# Substitutions in a minibinder against a Chitinophaga YD repeat-containing protein

The target is a YD repeat-containing protein from Chitinophaga.

Target sequence: MSNNNLTRKASNALLLAALGLSSAFTVPGEPQPTYLTSISSSGGRTTVEYNADKSISRLVQVHKGESGDYNEVIKPVYDNGRLVKTMASDGESADEVNTSLDYNPQGQVTRISYFRNGASYAYDSLAYNEAGQLTTRYQYQLQPSKGIFDYSGYQEFTWDGAGDITRQDNYGKQPGFSKFLRLSSISYRYDNKVNSRQQHPGLRWILELQPANLSAHNVVSETLTSSRSSRAVTSTCTYTYTGGKFPLKATYTSDADREIVKMEFTRL

Starting minibinder sequence: SDRYAEILYALDQLLSQRRFPGDDISPKTQVRIALRALLGDDDEDFDDFEDIEVTPDDDDENSFRYPGRRKAFTIKKKK

A model of the two together, with the target as the first chain:
Amino acid sequence: MSNNNLTRKASNALLLAALGLSSAFTVPGEPQPTYLTSISSSGGRTTVEYNADKSISRLVQVHKGESGDYNEVIKPVYDNGRLVKTMASDGESADEVNTSLDYNPQGQVTRISYFRNGASYAYDSLAYNEAGQLTTRYQYQLQPSKGIFDYSGYQEFTWDGAGDITRQDNYGKQPGFSKFLRLSSISYRYDNKVNSRQQHPGLRWILELQPANLSAHNVVSETLTSSRSSRAVTSTCTYTYTGGKFPLKATYTSDADREIVKMEFTRL
Amino acid sequence: SDRYAEILYALDQLLSQRRFPGDDISPKTQVRIALRALLGDDDEDFDDFEDIEVTPDDDDENSFRYPGRRKAFTIKKKK
């Protein structure tokens, strides 16, 4: 498979964003893309808004808490169509820098920097395999006493041949020790249906960098283990479809805990 | 107690590696999953940790803030 064909396919992805604009005038038989616009659960609601070119214009999160709801407004900033940073506010205060993204020459994100009060306090460094799949996320945090970033942990992702992450291994340090230990692992299983998060690859940089946002298919089980316990905790997810390509409801179950996640999609 | 502080420390380590899904399930569910993995279902201390509150501040010793999250969350011990 040549990268030139993928470049032309990426140009076709830009044409699909433009096809959203041109779907009013397109050749019969071409499908109009369906985009995720809402995710809601007992913990809150996330709304995703899109520009005319189908890039994400903003993401609004309402977080439920005992002391009331808290809002976050995340605004992506693009430079020549490339996501270079996000701005954040609570909807009342002025926007401030939330994250910034650096790229390698191949167009892959190699660093995400995190900001608070105008200053970077942490960053991730990202590594990929030859297939362009994220394999390692190195984590760095500002050491207040020294004013330098310290390598505080990392995550490793294991991919299968179906384009799904089957395991995430998480490494960190104990206080006073320099050696990394595997603190936890998560094993994932998937159905064979298309993950709606892949309809818009930009979501992974604005939402969480986790297998549910990176894998090609839908997560149907997660099994979490911690180095502090021999017991594994398995959570399952079932999806409800109402005739469309993507599910409108996901039912997440972990032992006695049950949570319903509702999703909305819009043709753009 | 020293036990409660030890559990909070272990929970903080575990949660810092598995970021809260602000887009999927609630922080309360994520914390409960993490506690089950740390303590097991049969640990008496498991039932002491039932509440998660999203807050604008992280002044509390039970409050946590992770990269990419602008709001902190607070873990409350069950009375």

Every structure and binding effect described here is computed, not measured.

## 1. p.Val54Trp

The first candidate, p.Val54Trp, ranks about level with the starting design, which remains the incumbent. In the binder's strand, valine rests against target His63 and Tyr70. Tryptophan keeps these partners and also reaches target Lys64, but the larger surface brings no predicted benefit.

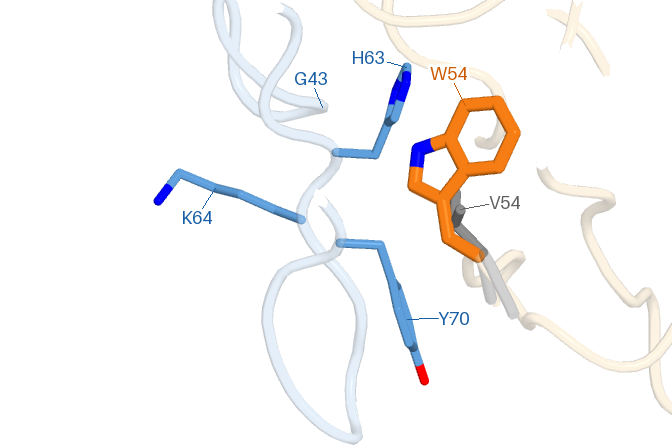
Close-up of p.Val54Trp, with the old side chain gray, the new one orange, and target residues including His63, Lys64 and Tyr70 blue. Only one of the repeated predictions is pictured each time, with dashes for its possible hydrogen bonds; the description keeps to bonds found in a majority of the models.

## 2. p.Asp24Val

Predicted affinity is essentially unchanged by p.Asp24Val. This loop position gives up a salt bridge to target Arg197 and a backbone hydrogen bond to target Ser41, while valine settles against target Ile39, Tyr252 and Val261. Nonpolar packing may roughly repay the lost polar contacts.

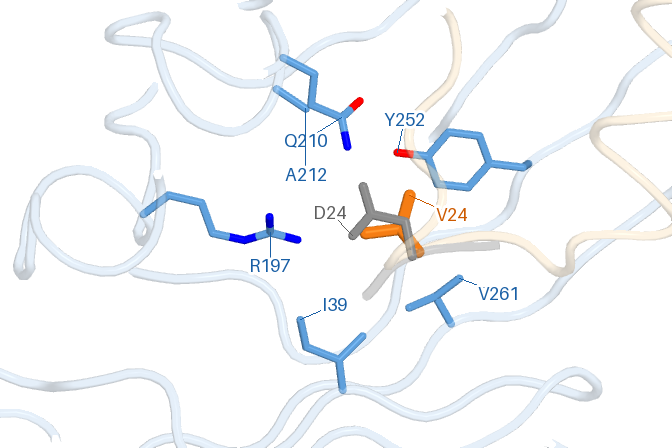
The p.Asp24Val site with target Ile39, Arg197, Tyr252 and Val261.

## 3. p.Ala37Pro

With p.Ala37Pro, computed binding goes down. Alanine in the binder's second helix touches target Leu224, and its backbone hydrogen-bonds to target Ser229. Proline retains these contacts and adds target Val233, so the cost may lie in proline's poor fit within a helix.

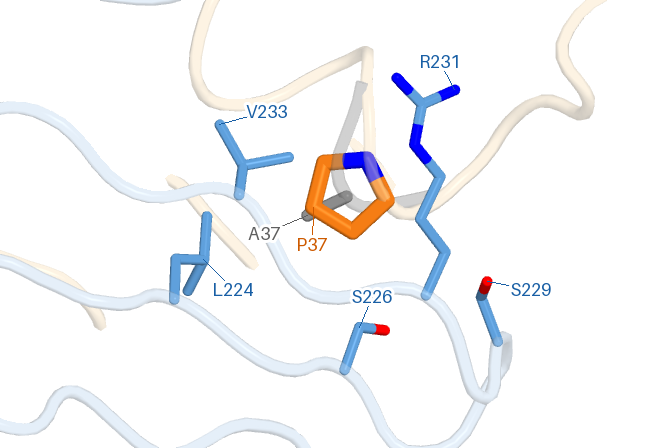
Target Leu224, Ser229 and Val233 around p.Ala37Pro.

## 4. p.Ala37Lys

At the same position, p.Ala37Lys brings a large predicted loss. Lysine lies against target Leu224 and Val233, but the bond to target Ser229 disappears, and binder Leu38 leaves target Arg228. A long, charged side chain probably fits badly on this nonpolar patch.

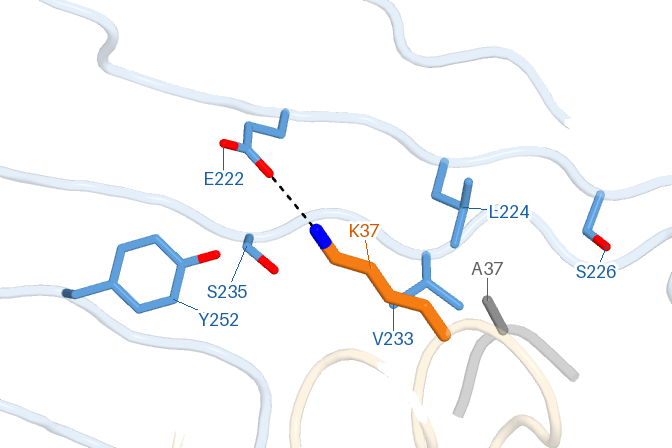
The p.Ala37Lys substitution beside target Leu224, Ser226 and Val233.

## 5. p.Asp23Trp

The loop substitution p.Asp23Trp roughly matches the incumbent in silico. Aspartate only grazes the target, whereas tryptophan lies against target Ile39, Thr46 and Leu207. These partners suit a hydrophobic ring, and the contacts do not explain the absence of a gain.

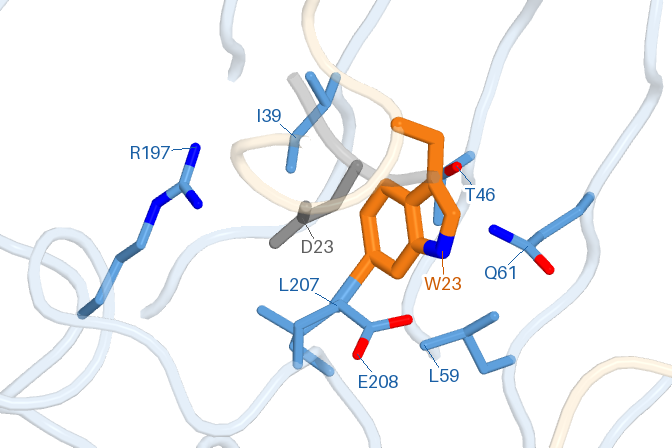
A view of p.Asp23Trp with target Ile39, Thr46 and Leu207.

## 6. p.Gln17Met, p.Arg32Phe and p.Val54Met

Combining p.Gln17Met, p.Arg32Phe and p.Val54Met gives a candidate that ranks lower. In the binder's first helix, Met17 lacks glutamine's hydrogen bonds to target Gln139 and Tyr171. In the second helix, Phe32 forfeits a salt bridge to target Asp257, while binder Met54 loses the packing against target His63 and Tyr70. Any of these could contribute.

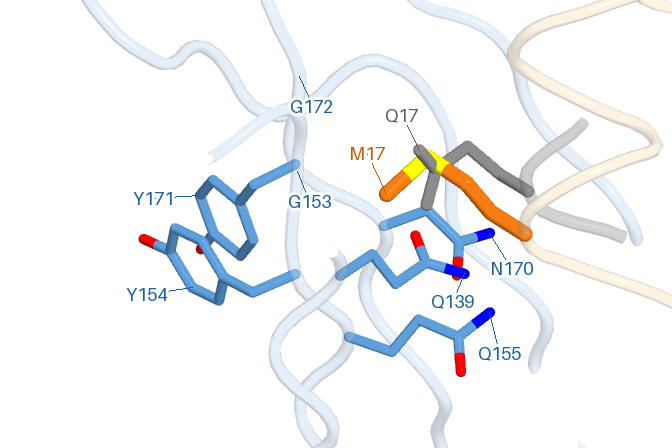
The p.Gln17Met site with target Gln139, Gln155, Asn170 and Tyr171.

## 7. p.Phe20Pro, p.Gly22Phe and p.Asp23Pro

Together, p.Phe20Pro, p.Gly22Phe and p.Asp23Pro leave computed binding about where it was. The original residues, in the loop after the binder's first helix, hardly engage the target. Pro20 gains a backbone hydrogen bond to target Gln210, but binder Phe22 and Pro23 merely skim the surface, which may be why little changes.

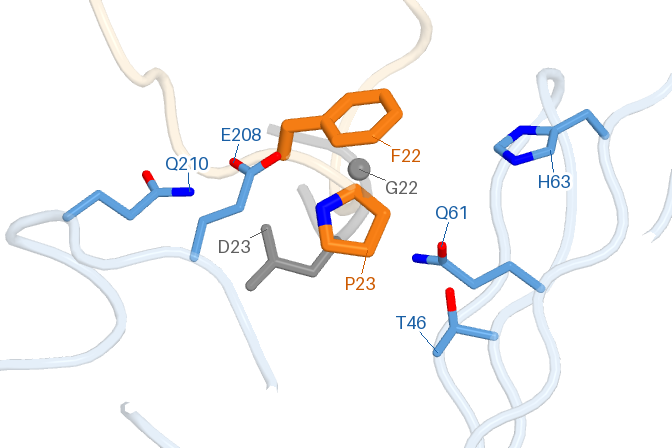
Substitutions p.Gly22Phe and p.Asp23Pro near target Gln61, Glu208 and Gln210, with the old binder overlaid on the new pose.

## 8. p.Gly68Trp

No clear predicted gain or loss follows p.Gly68Trp. The loop glycine brushes target Tyr114 and Tyr121, while tryptophan leans on target Glu208. That charged partner may offer little to a large ring, and binder Val54 meanwhile loses contact with target Tyr70.

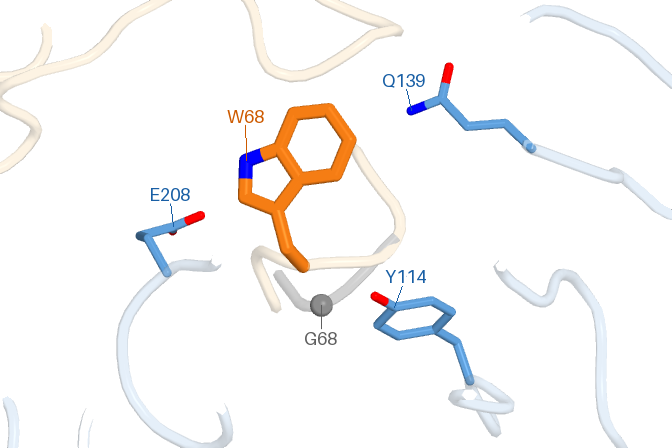
Target Tyr114, Gln139 and Glu208 around p.Gly68Trp.

## 9. p.Pro56Tyr

The candidate with p.Pro56Tyr outperforms the starting design in silico and becomes the incumbent. Proline, in the loop just past the binder's strand, contacts only target Tyr70. Tyrosine extends across target His63, Lys64 and Gly65 as well.

Nearby, binder Val54 leaves target Tyr70 but forms a backbone-to-backbone hydrogen bond with target Glu66, and binder Thr55 meets target Ser67. The broad ring plausibly helps seat the strand along this edge of the target. Tyr56 is carried forward.

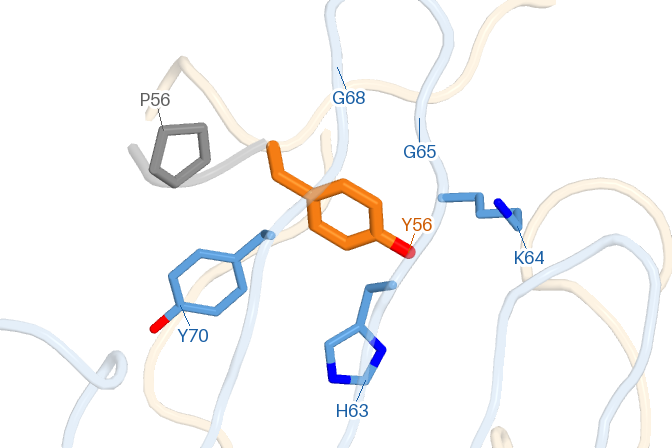
The p.Pro56Tyr site with target His63, Lys64, Gly65 and Tyr70, the old binder superimposed on the new pose.

## 10. p.Asp41Met

Against the new incumbent, p.Asp41Met lowers predicted affinity. The loop aspartate now has only glancing contact with target Arg231, and methionine makes a backbone hydrogen bond to it. Removing a negative charge near arginine may be costly, as may the accompanying loss of hydrogen bonds from binder Gln13 and Gln17.

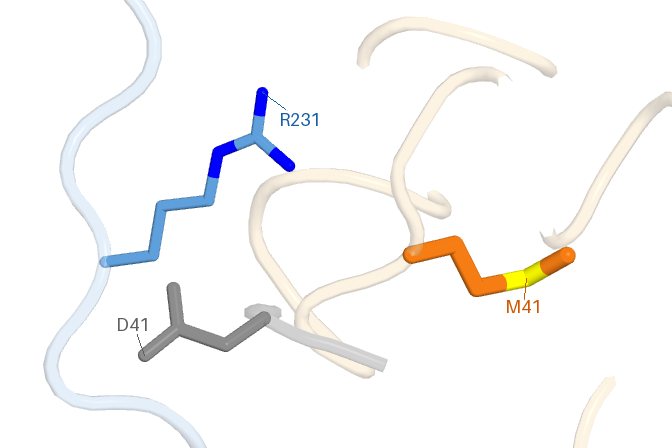
Target Arg231 beside p.Asp41Met, with the old binder overlaid on the new pose.

## 11. p.Arg32Met

The ranking hardly moves with p.Arg32Met. Arginine in the second helix forms a salt bridge with target Asp257, which methionine scarcely reaches. The bridge appears dispensable, perhaps because binder Arg36 also pairs with that aspartate.

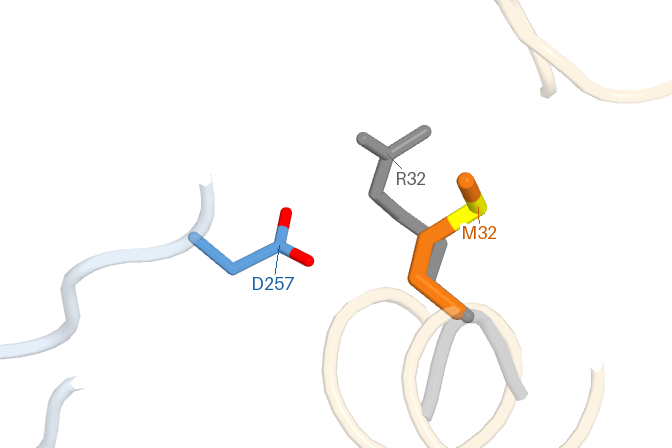
The p.Arg32Met substitution next to target Asp257.

## 12. p.Leu14Lys

The p.Leu14Lys candidate underperforms in silico. In the incumbent's first helix, leucine makes hydrophobic contact with target Leu224. Lysine only brushes target Leu183, Ser184 and Ser226, and binder Gln13 and Gln17 lose hydrogen bonds. The charged replacement may seat the helix less well.

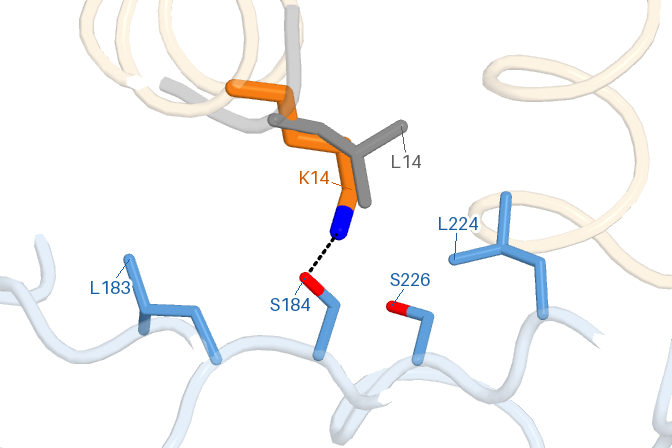
Target Leu183, Ser184, Leu224 and Ser226 around p.Leu14Lys.

## 13. p.Ile25Leu

Computed binding holds about steady with p.Ile25Leu. At this loop position either isomer rests against target Tyr252 and Glu259, suggesting that the site tolerates a change in branching. The incumbent keeps isoleucine.

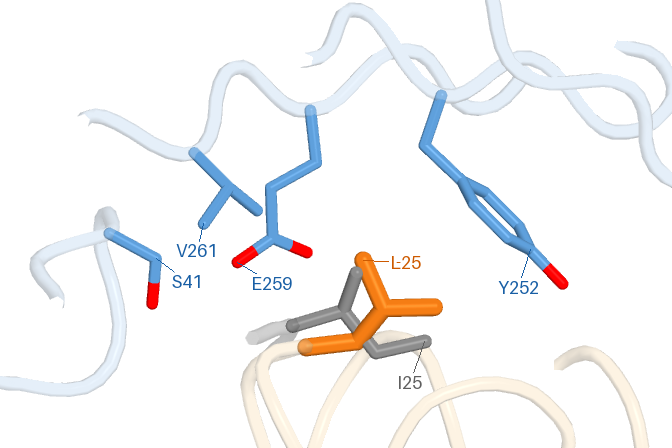
A view of p.Ile25Leu with target Tyr252 and Glu259.

## 14. p.Phe20Asn

With p.Phe20Asn, predicted affinity stays much the same. The incumbent's loop phenylalanine lies against target Glu222, whereas asparagine hydrogen-bonds to the backbone of target Leu207. Binder Arg19 and Arg70 also lose salt bridges. The new bond may offset these losses, and the ring seems inessential.

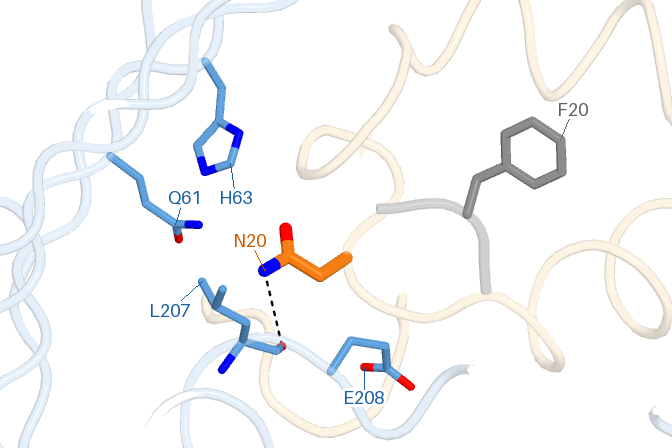
The p.Phe20Asn site with target Leu207 and Glu208, the old binder superimposed on the new pose.

## 15. p.Leu14Arg, p.Phe20Tyr and p.Arg36Tyr

A candidate carrying p.Leu14Arg, p.Phe20Tyr and p.Arg36Tyr ranks far lower. Binder Arg14 trades packing against target Leu224 for hydrogen bonds to target Ser226 and the Leu183 backbone, while binder Tyr20 makes only faint contact. In the second helix, Tyr36 lies along target Arg231, Val233, Asp255 and Ala256, but cannot keep arginine's salt bridges to target Asp255 and Asp257. Lost charge pairing and lost hydrophobic contact are both plausible causes, and this candidate cannot separate them.

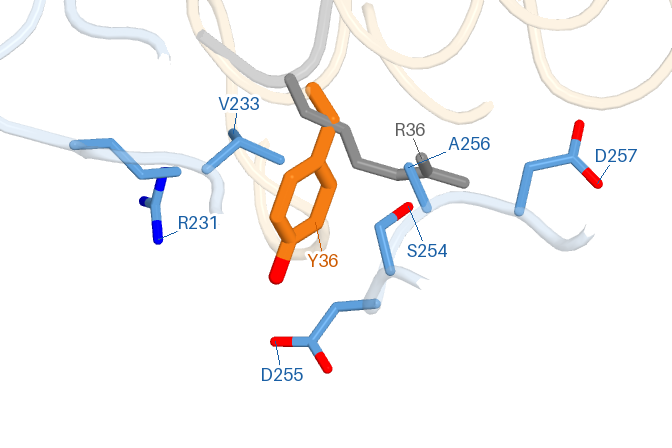
The p.Arg36Tyr substitution among target Arg231, Val233, Asp255 and Asp257.

## 16. p.Gln17Phe, p.Phe20Pro and p.Gly22Phe

Together, p.Gln17Phe, p.Phe20Pro and p.Gly22Phe yield a predicted gain, and all three enter the incumbent. In the first helix, Phe17 gives up glutamine's side-chain hydrogen bonds but keeps a backbone bond to target Gln155, and spreads over target Gln155, Asn170, Tyr171 and Leu183. In the loop, Pro20 leaves target Glu222 and has no lasting partner. Binder Phe22 meets target Gln61 and His63, whereas glycine only grazes target Glu208.

The new aromatic packing may be responsible, perhaps with proline shaping the loop, but no substitution is isolated. Pro20 and Phe22 also appear in candidate 7 without benefit, so any contribution from them seems to depend on the surrounding sequence.

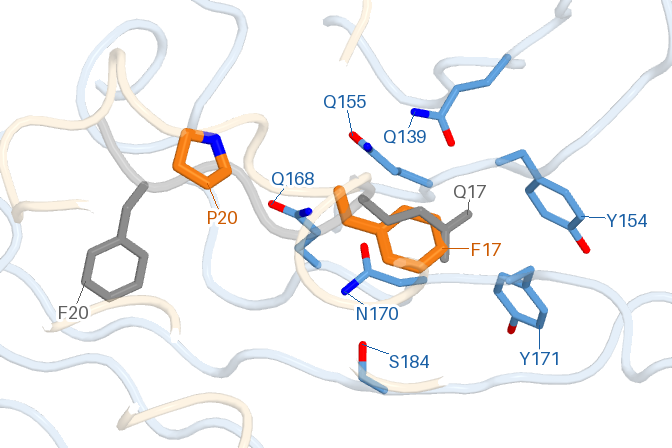
Substitutions p.Gln17Phe and p.Phe20Pro with target Gln139, Gln155, Asn170 and Tyr171.

## What this target wants from a binder

The best design overall is candidate 16, which carries p.Gln17Phe, p.Phe20Pro, p.Gly22Phe and p.Pro56Tyr. It ranks far higher than the start, and its interface is predicted with confidence.

Final sequence: SDRYAEILYALDQLLSFRRPPFDDISPKTQVRIALRALLGDDDEDFDDFEDIEVTYDDDDENSFRYPGRRKAFTIKKKK

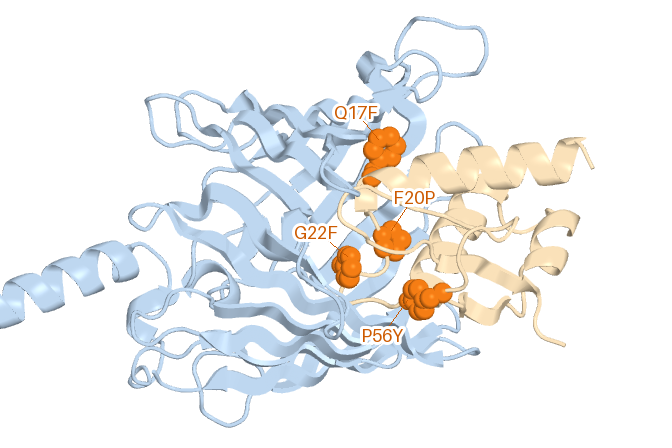
The whole final complex, with the target pale blue, the binder pale orange and side chains that differ from the start as orange spheres.

The predictions favor aromatic side chains at particular binder positions. The clearest case is Tyr56, against target His63, Gly65 and Tyr70. Binder Phe17, near target Tyr171 and Leu183, and binder Phe22, near target Gln61 and His63, are supported only as a set with Pro20. Bulk alone is insufficient, since tryptophan at binder position 23, 54 or 68 adds contact without a predicted gain.

In the binder's helices, the predictions favor keeping a small Ala37 against target Leu224 and a nonpolar Leu14. Binder Arg36, facing target Asp255 and Asp257, also looks worth keeping, although it is never changed alone. In the following loop, aspartate is preferred to methionine at position 41. Binder positions 20, 24, 25 and 32 each tolerate the single substitution tried there.

On this computed evidence, the binder changes to avoid are proline and especially lysine at position 37, positive charge at position 14, and the combined substitutions of candidates 6 and 15.